The target is a response regulator receiver protein from Cyanophyceae, and the binder is a 73-residue minibinder. Binding here is judged by a structure prediction model, as are all the structures; nothing has been measured in an assay.

Target sequence: MNIKPYKQIINAKSSQNPMILVVEDEEDNLLFISHALVYLQYTFITASNGQEALNLANKYDISLILLDLRLPDINGFDLLKLLKHNNTTRNIPIIAISALIKDEDRKKAQNLGCNDYLTKPYLITELEVKIRQFLPNSFINCRFVNYNAHSVEEVRVWI

Starting binder sequence: QNIEREIRFLKPIFKDVEEHAKGLDPEERQFAEPDVDIIKRKIENAVSPSDVQEYVYEAIRILRRLEREIAAQ

Folding the sequences together gives this model.
Amino acid sequence: MNIKPYKQIINAKSSQNPMILVVEDEEDNLLFISHALVYLQYTFITASNGQEALNLANKYDISLILLDLRLPDINGFDLLKLLKHNNTTRNIPIIAISALIKDEDRKKAQNLGCNDYLTKPYLITELEVKIRQFLPNSFINCRFVNYNAHSVEEVRVWI
Amino acid sequence: QNIEREIRFLKPIFKDVEEHAKGLDPEERQFAEPDVDIIKRKIENAVSPSDVQEYVYEAIRILRRLEREIAAQ
């Protein structure tokens, strides 16, 4: 039973690649966005809960956070607030991802410092447009690190 | 235009589905093949980007199921 994202090996000028942190606990959604980021050739790591997200955002040089507002351990709005109040993470752009379509929720995320908002369900082209607002063009070298309680894995770049 | 980008995203995923279905024992394969054929026909008949987005999720769900079934063999 293997539900992990693809494993990739870094093969070229990987030290300049921006790294995306994906925060998503629902397995189907996590696999969808992981396949999307591989296809778009972005380097990324994943967190399945708020505590993992905080740990990874402080441990790695993260260039963009894709944050599902629905998390099992902490309210996603509270996590957004924590990230924006921490000196290490406050300057990392955050795209909130949510099925919540109410203007109140979008405004709440914006007021807490969210840099953009993406409503589920979304197209790969919509995701790409949102990411490109904050990151340079995708590189032919991409890196994926799958985090769990016991391991971190790198993802091979395909060209 | 945009449907073409969404289909190009879907095709490698569906190829993995087909390859995993071939990895099943013959008994299990016969139960999986109808689901694989259904999604293949949906992809061939797709008319909108949102259709393709739904088919990506369907392909991923089938792929996860096939991975579990192969692991159980």

The starting design lays two of its helices, the first and the third, against the target. They meet a target helix running from Glu27 to Tyr39 and a nearby stretch from Pro121 to Glu128, which begins as a loop and continues as a helix.

On the binder's helix 1, Arg5 packs against target Thr125 and forms a salt bridge with Glu128. Glu6 hydrogen-bonds to the backbone of Ile124 and Thr125. Phe9 sits among Phe32, His35, Ala36, Tyr39 and Ile124, and Ile13 rests on His35.

On helix 3, Pro49 and Gln53 cover Leu123, while Val56, Tyr57 and Ile60 pack on Phe32. Arg61 and Arg64 form salt bridges with the acidic pair Glu27 and Asp28. This design is the first incumbent, the one each candidate must beat.

### Val56Ile, Arg61Trp, Ala71Glu

This candidate makes three changes on helix 3, and its predicted binding is greatly reduced. The incumbent stays. Val56 packs on target Phe32, Arg61 pairs with Asp28, and Ala71 has no steady contact. The model finds no trustworthy placement for the new binder, so its contacts can't be read. One likely cost is the loss of positive charge opposite Asp28, since tryptophan is neutral.

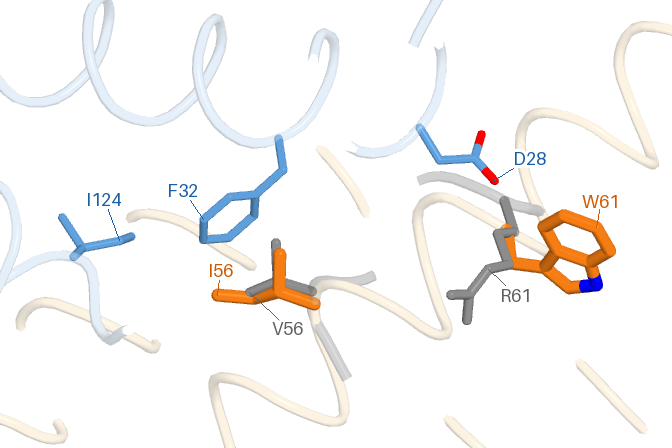
Close-up of Val56Ile and Arg61Trp near target residues Asp28, Phe32 and Ile124, with the old side chains in gray, the new ones in orange and the target's residues in blue. The close-ups each come from a single predicted structure, whose polar contacts are dashed; the text follows the consensus of the predictions, so the two can differ.

### Arg5Ser, Ile13Val, Ser50Thr

Trimming Arg5 and Ile13 on helix 1 and adding a methyl group at Ser50 on helix 3 gives a much poorer predicted binder, so none of these changes is kept. Val13 still packs on target His35, and residue 50 loses only a marginal touch on Leu123. The larger difference is at position 5, where Ser5 just grazes Tyr39, Ile124 and Thr125, and the salt bridge with Glu128 is gone. Serine has no charge to replace it, which probably hurts.

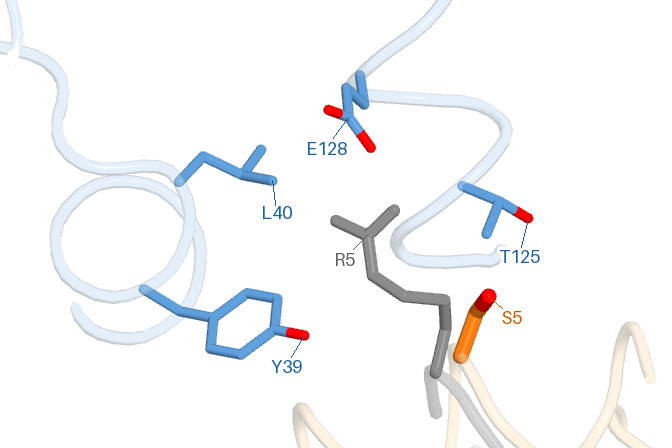
Close-up of Arg5Ser near target residues Tyr39, Leu40, Thr125 and Glu128.

### Ile13Leu, Asp16Ala, Glu67Leu

With two changes on helix 1 and one near the end of helix 3, this candidate ranks far worse than the incumbent, which is retained. Leu13 keeps the packing on target His35, Ala16 only brushes that residue, and Leu67 gains packing on Leu31. Elsewhere, Arg61 loses its salt bridge with Asp28, and Tyr57 no longer packs on Asp28 or Asn29. The new greasy contact may not repay those losses, though the three changes can't be separated.

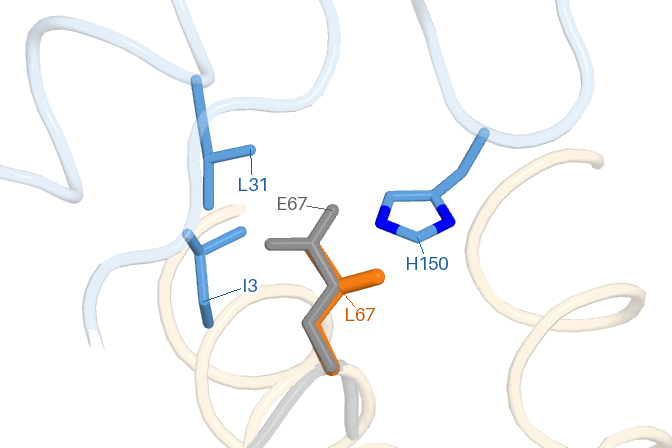
Close-up of Glu67Leu near target residues Ile3, Leu31 and His150, with the old binder laid onto the new pose.

### Tyr57Arg, Arg61Tyr, Arg64Ala

Three neighbors on helix 3 change together, and the complex is predicted to be strongly destabilized; the incumbent holds. The binder shifts on the target. Arg57 has only a glancing contact with His35, where Tyr57 had packed on Asp28, Asn29 and Phe32. Tyr61 and Ala64 now lie on Tyr39, and Glu6 loses its hydrogen bonds to the backbone of Ile124 and Thr125. Removing two arginines that face acidic residues plausibly loosens the original placement.

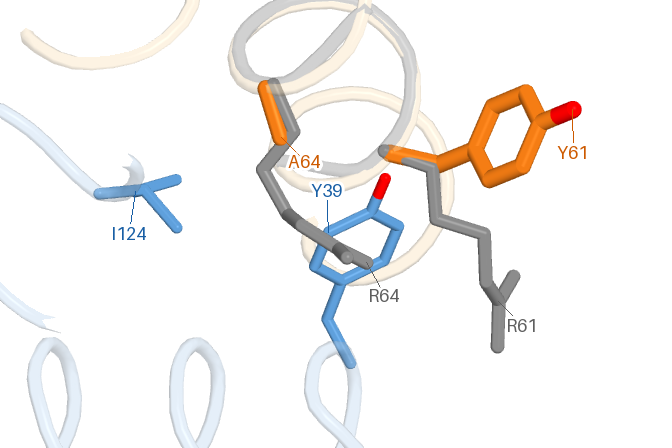
Close-up of Arg64Ala and Arg61Tyr near target residues Tyr39 and Ile124, with the old binder laid onto the new pose.

### Arg5Leu, Val56Tyr, Arg64Ser

This candidate alters one position on helix 1 and two on helix 3. It ranks far worse, and the incumbent is unchanged. Arg5 and Arg64 both form salt bridges, with target Glu128 and with Glu27 and Asp28 respectively, while Val56 fits against Phe32. No dependable pose emerges for the new version. Neither leucine nor serine carries a charge, so both ends of the interface probably lose electrostatic attraction.

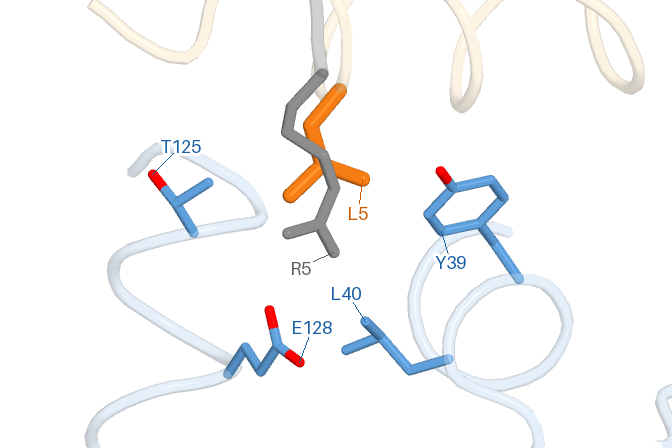
Close-up of Arg5Leu near target residues Tyr39, Leu40, Thr125 and Glu128.

### Arg5Lys, Arg8Lys, Pro49Arg

Two arginines on helix 1 become lysines, and Pro49 on helix 3 becomes arginine. Predicted binding is reduced, though less severely than in the candidates so far, and the incumbent remains. Lys5 keeps the salt bridge with target Glu128, and Arg49 adds one with Glu126 while still covering Leu123. Against that, Gln53 loses its hydrogen bond to the backbone of Tyr122. The contacts alone don't clearly explain the drop.

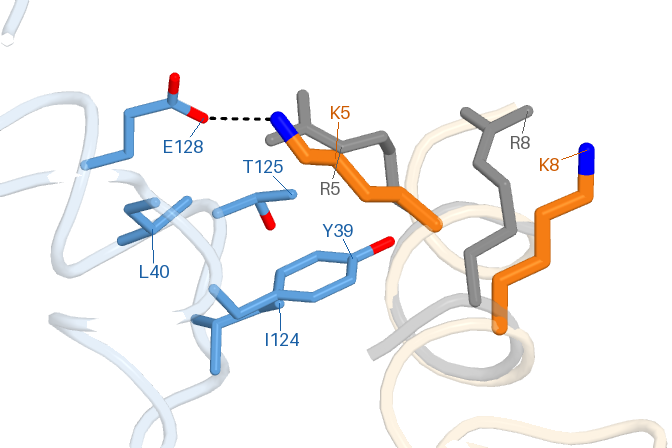
Close-up of Arg5Lys and Arg8Lys near target residues Tyr39, Leu40, Ile124, Thr125 and Glu128.

### Phe9Arg, Arg64Phe, Arg68Asn

Here a charge enters position 9 on helix 1 and leaves positions 64 and 68 on helix 3. The result is a far poorer predicted binder, and it is set aside. Phe9 is surrounded by target Phe32, His35, Ala36, Tyr39 and Ile124, while Arg64 pairs with Glu27 and Asp28; Arg68 has no steady contact. The model offers no reliable pose. A charged side chain in a largely nonpolar spot, and an aromatic one facing acids, are both likely mismatches.

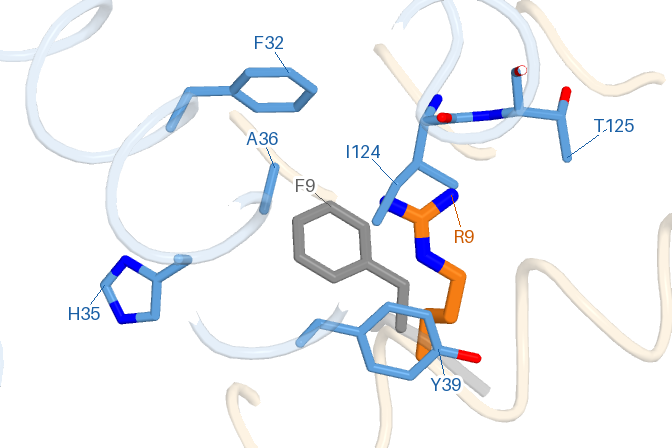
Close-up of Phe9Arg near target residues Phe32, His35, Ala36, Tyr39, Ile124 and Thr125, with the variant laid onto the earlier design's pose.

### Phe9Met, Gln53Glu, Arg64Ile

This set changes one residue on helix 1 and two on helix 3. It ranks worse than the incumbent, which stays in place. The binder adopts a different pose. Met9 keeps only the packing on target Tyr39, and Ile64 swaps its salt bridges for packing on Leu31 and Phe32. Glu53 hydrogen-bonds to the backbone of Ile124 and Thr125, the same groups that Glu6 engages in the incumbent. Those new bonds evidently don't make up for everything lost.

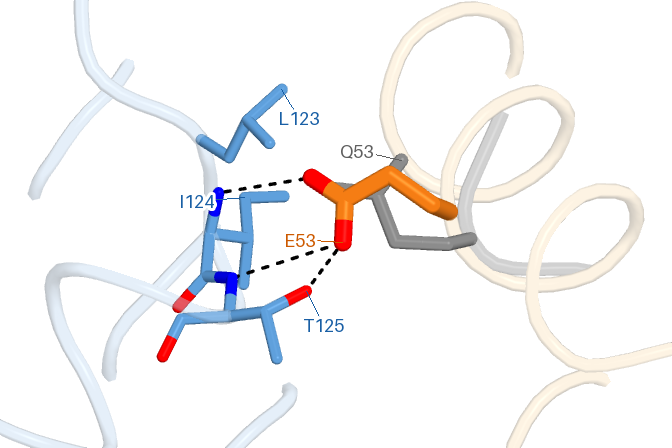
Close-up of Gln53Glu near target residues Leu123, Ile124 and Thr125, with the old binder laid onto the new pose.

### Gln53Asp, Arg61Lys, Ala71Leu

All three changes fall on helix 3, and predicted binding is much reduced, so the incumbent carries on. Gln53 packs on target Phe32 and Leu123 and hydrogen-bonds to the backbone of Tyr122. Arg61 pairs with Asp28, and Ala71 makes no steady contact. The new binder has no well-defined placement. Lysine keeps the positive charge at position 61, so the shorter, negatively charged Asp53 is a plausible suspect, but the trial doesn't isolate it.

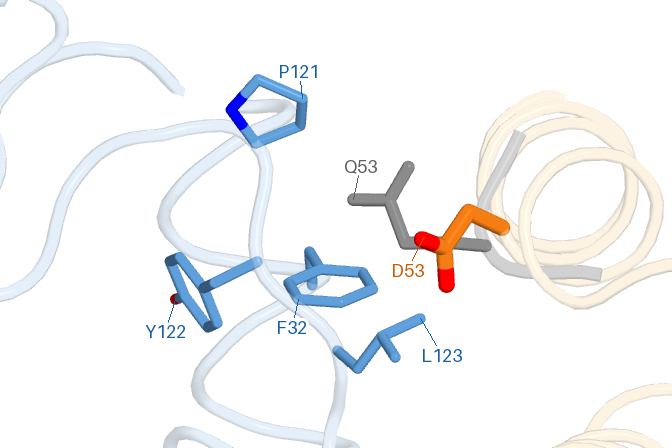
Close-up of Gln53Asp near target residues Phe32, Pro121, Tyr122 and Leu123.

### Glu6Val, Tyr57Ile, Ala71Tyr

A change on helix 1 joins two on helix 3, and the complex is predicted to be far less stable. Nothing is carried forward. Glu6 hydrogen-bonds to target Thr125 and to the backbone of Ile124 and Thr125, and Tyr57 hydrogen-bonds to Asn29 while packing on Asp28 and Phe32. The model can't place the new version convincingly. Valine and isoleucine have no polar group in their side chains, so neither could restore those hydrogen bonds.

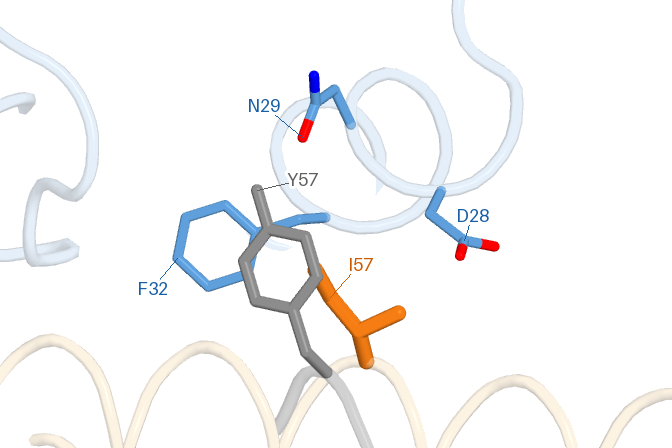
Close-up of Tyr57Ile near target residues Asp28, Asn29 and Phe32.

### Glu6Lys, Phe9Tyr, Arg64Ala

Two changes on helix 1 and one on helix 3 make this a much poorer predicted binder, and the incumbent is kept. Glu6 holds target Ile124 and Thr125, Phe9 occupies its mostly nonpolar surroundings, and Arg64 bridges to Glu27 and Asp28. The prediction gives no secure pose to compare. Position 6 flips from negative to positive and position 64 loses its charge, so the electrostatics probably suffer on both helices.

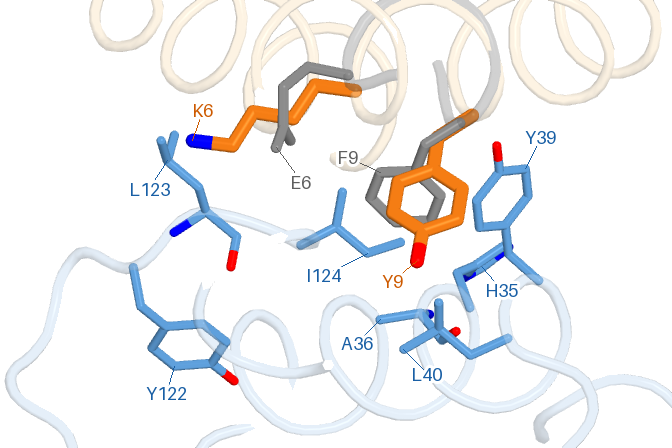
Close-up of Phe9Tyr and Glu6Lys near target residues His35, Ala36, Tyr39, Leu40, Tyr122, Leu123 and Ile124, with the variant laid onto the earlier design's pose.

### Phe9Ser, Val56Gly, Arg68Gly

Three side chains shrink, one on helix 1 and two on helix 3. This candidate ranks better and becomes the incumbent, carrying all three changes forward. The pose shifts. Ser9 retains contact with target Tyr39 and Ile124 but not with Phe32, His35 or Ala36, and Gly56 gives up Phe32. In return, Pro12 packs on Tyr39 and Ile13 on Phe32. The Arg61 salt bridge with Asp28 is lost. Smaller side chains may let the helices settle differently, but no single change can claim the gain.

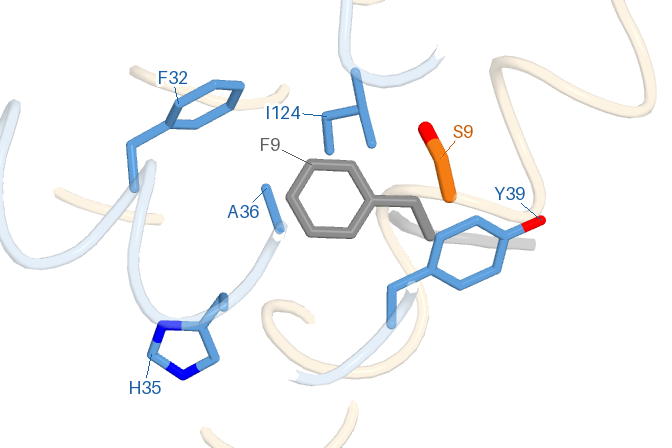
Close-up of Phe9Ser near target residues Phe32, His35, Ala36, Tyr39 and Ile124.

### Ser9Tyr, Pro12Val, Arg61Met

Measured against the new incumbent, this candidate changes two helix 1 residues and one on helix 3, and it ranks far worse. The incumbent stands. Ser9 touches target Tyr39 and Ile124, Pro12 packs on Tyr39, and Arg61 by now has only a faint contact with Asp28. No credible pose is returned. Tyrosine is much bulkier than serine and may not fit the shifted arrangement.

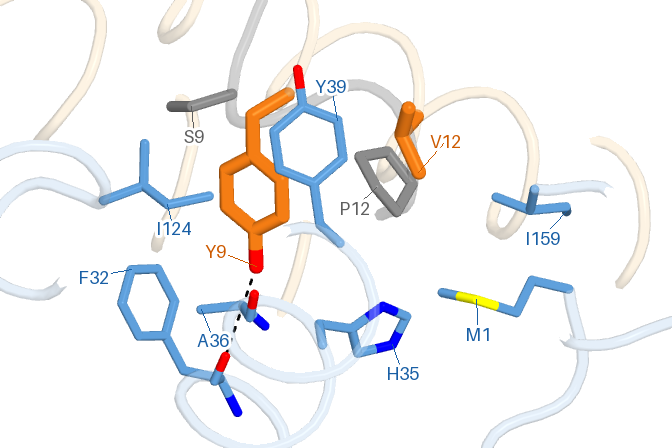
Close-up of Ser9Tyr and Pro12Val near target residues Met1, Phe32, His35, Ala36, Tyr39, Ile124 and Ile159.

### Arg5His, Asp16Ser, Tyr57Val

Two polar positions on helix 1 and the tyrosine on helix 3 change, and predicted binding falls sharply; the incumbent is retained. Arg5 pairs with target Glu128, Asp16 hydrogen-bonds to His35, and Tyr57 packs on Asp28, Asn29 and Phe32 with a hydrogen bond to Asn29. The altered binder's position is too uncertain to interpret. Valine lacks both the aromatic ring and the hydroxyl of tyrosine, a probable loss at that site.

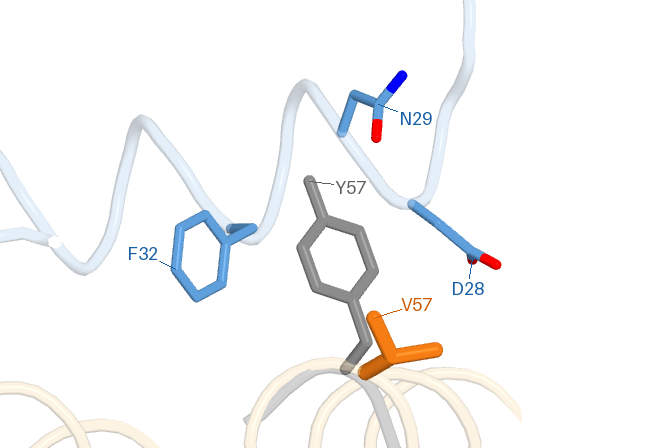
Close-up of Tyr57Val near target residues Asp28, Asn29 and Phe32, with the variant laid onto the earlier design's pose.

### Gly23Leu, Leu63Asn, Glu67Lys

One change lies at the far end of helix 1 and two on helix 3. The candidate is a far poorer predicted binder, so the incumbent is unchanged. Residue 23 makes no steady contact either way. Asn63 loses the packing of Leu63 on target Leu31, and Lys67 loses a faint touch on the same residue. Glu6 regains a hydrogen bond to the backbone of Ile124, but Ile13 leaves Phe32. Polar asparagine is probably a weak substitute for leucine beside Leu31.

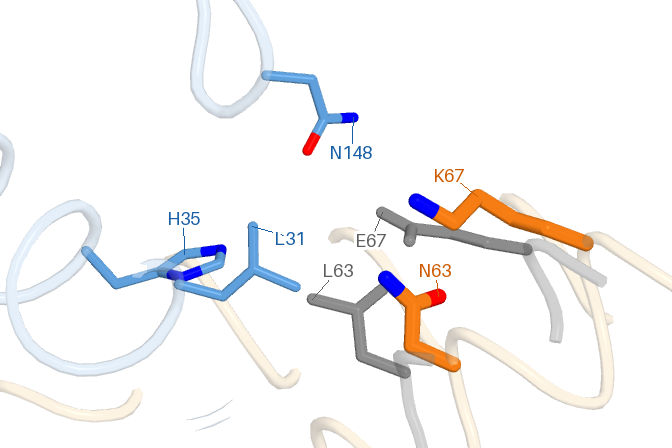
Close-up of Leu63Asn and Glu67Lys near target residues Leu31, His35 and Asn148.

### Arg5Lys, Ile13Asn, Gln53Leu

With two changes on helix 1 and one on helix 3, this candidate ranks far worse and is not adopted. Ile13 packs on target Phe32 and His35, and Gln53 lies along Pro121, Tyr122 and Leu123. The model doesn't commit to a pose. Lysine can still pair with Glu128, as it does in an earlier candidate, so polar Asn13 against Phe32 is a likelier problem, though not a proven one.

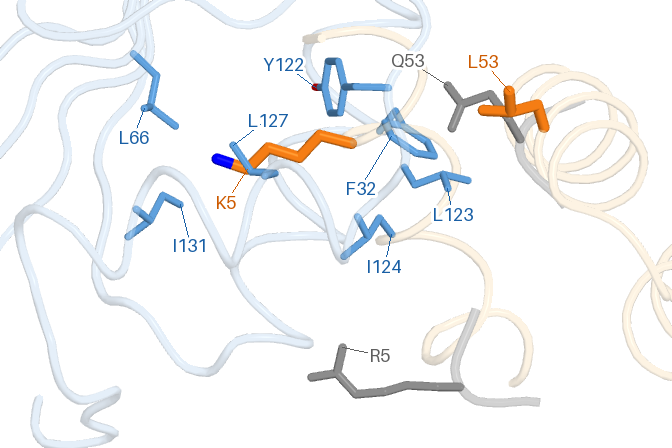
Close-up of Gln53Leu and Arg5Lys near target residues Phe32, Leu66, Tyr122, Leu123, Ile124, Leu127 and Ile131, with the variant laid onto the earlier design's pose.

### His20Lys, Glu67Leu, Gly68His

One change sits on helix 1, away from the target, and two near the end of helix 3. Predicted binding is improved, and all three changes pass into the new incumbent. Lys20 makes no steady contact, as before. Leu67 packs on target Leu31, where Glu67 barely reached, and His68 hydrogen-bonds to Glu27. Arg64 gives up its salt bridge with Glu27 but keeps the one with Asp28. A nonpolar side chain suits Leu31 better than a charged one, which may account for part of the gain.

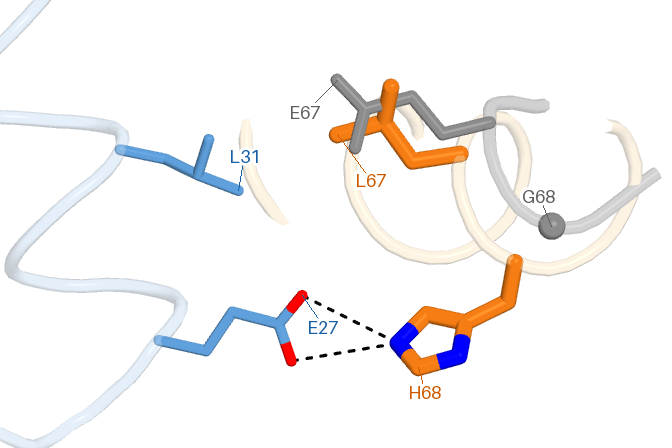
Close-up of Glu67Leu and Gly68His near target residues Glu27 and Leu31.

### Glu6Gln, Ser9Phe, Gly56Thr

Phenylalanine returns to position 9, beside a neutral residue at position 6 and a larger one at position 56. The candidate ranks far worse, and the incumbent stays. Phe9 recovers its contacts with target Phe32, His35 and Ala36, and Thr56 packs on Phe32. Yet Gln6 loses Thr125, Pro12 leaves Tyr39, Ile13 leaves Phe32 and Pro49 leaves Leu123. The bulkier residues seem to displace neighbors that the incumbent relies on.

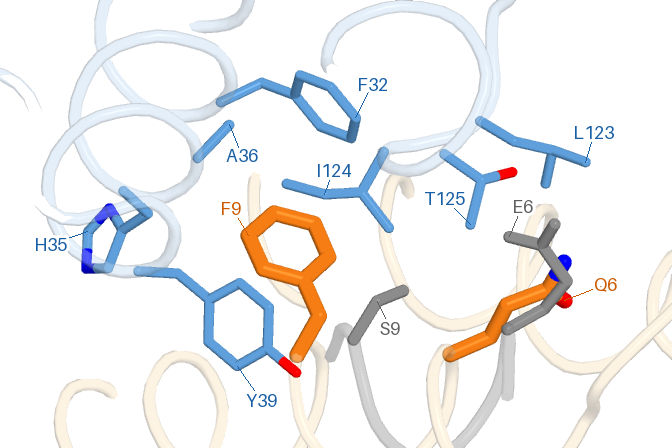
Close-up of Ser9Phe and Glu6Gln near target residues Phe32, His35, Ala36, Tyr39, Leu123, Ile124 and Thr125.

### Asp16Thr, Gln53Phe, Arg64Lys

This candidate changes Asp16 on helix 1 and two positions on helix 3, and it is predicted to destabilize the complex badly. The incumbent is kept. Lys64 forms salt bridges with both target Glu27 and Asp28, so charge pairing there survives. Thr16, however, only skims His35 and loses the hydrogen bond, while Phe53 gains Phe32 and Tyr122 but drops Leu123. Losing the negative charge beside His35 may contribute.

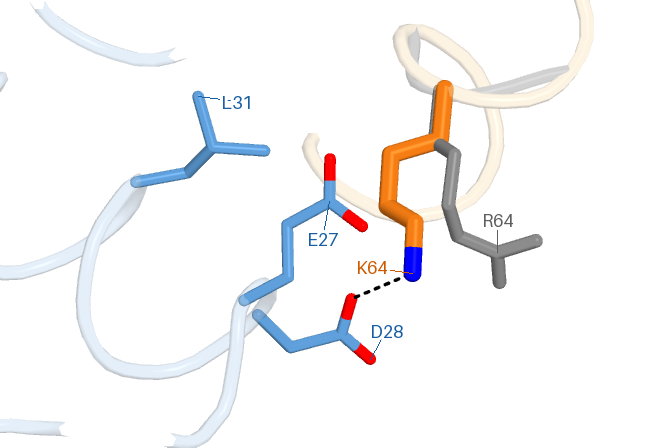
Close-up of Arg64Lys near target residues Glu27, Asp28 and Leu31, with the old binder laid onto the new pose.

### The best design and what the target wants

The overall best is the candidate that brought in His20Lys, Glu67Leu and Gly68His on top of Phe9Ser, Val56Gly and Arg68Gly. It ranks far better than the starting design, and its interface is predicted with confidence.

Final binder sequence: QNIEREIRSLKPIFKDVEEKAKGLDPEERQFAEPDVDIIKRKIENAVSPSDVQEYGYEAIRILRRLLHEIAAQ

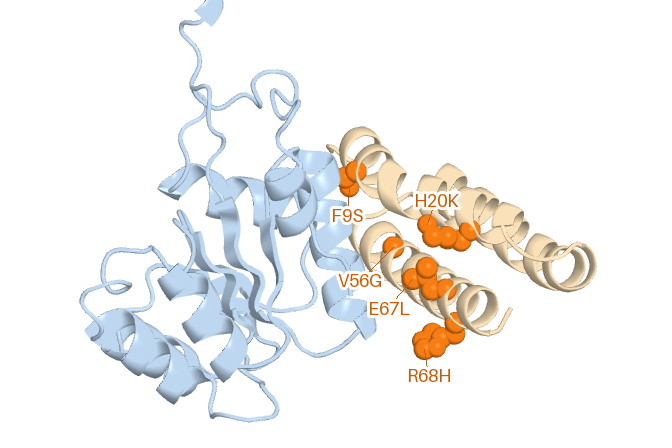
The whole final complex, with the target in pale blue, the binder in pale orange and the side chains that differ from the start shown as orange spheres.

The predictions favor a binder that matches both the charged and the greasy parts of this surface. On helix 1, they favor a positive residue at position 5 to pair with target Glu128; arginine is never bettered, though lysine keeps the bridge. Glutamate at position 6 serves Thr125, and every replacement tried there comes with a much worse ranking. Isoleucine at 13 suits Phe32 and His35, and aspartate at 16 can hydrogen-bond to His35.

On helix 3, tyrosine at 57 combines ring packing on Phe32 with a hydrogen bond to Asn29, and no substitute tried there does well. Arginine at 64 answers Asp28. Leucines at 63 and 67 suit Leu31, although Glu67Leu also appears in an early candidate that fails, so its value seems to depend on context. Glutamine at 53 is likewise never improved upon, in either polar or nonpolar directions.

Positions 9 and 56 seem to favor small residues in this pose. Larger ones can gain contacts and still rank worse, so more contact isn't automatically better. What the predictions advise against is removing charge opposite Glu128 or Asp28, placing polar residues against Phe32 or Leu31, and crowding the helix 1 contacts. Since changes were always made in groups, these are leanings to test one at a time, not settled rules.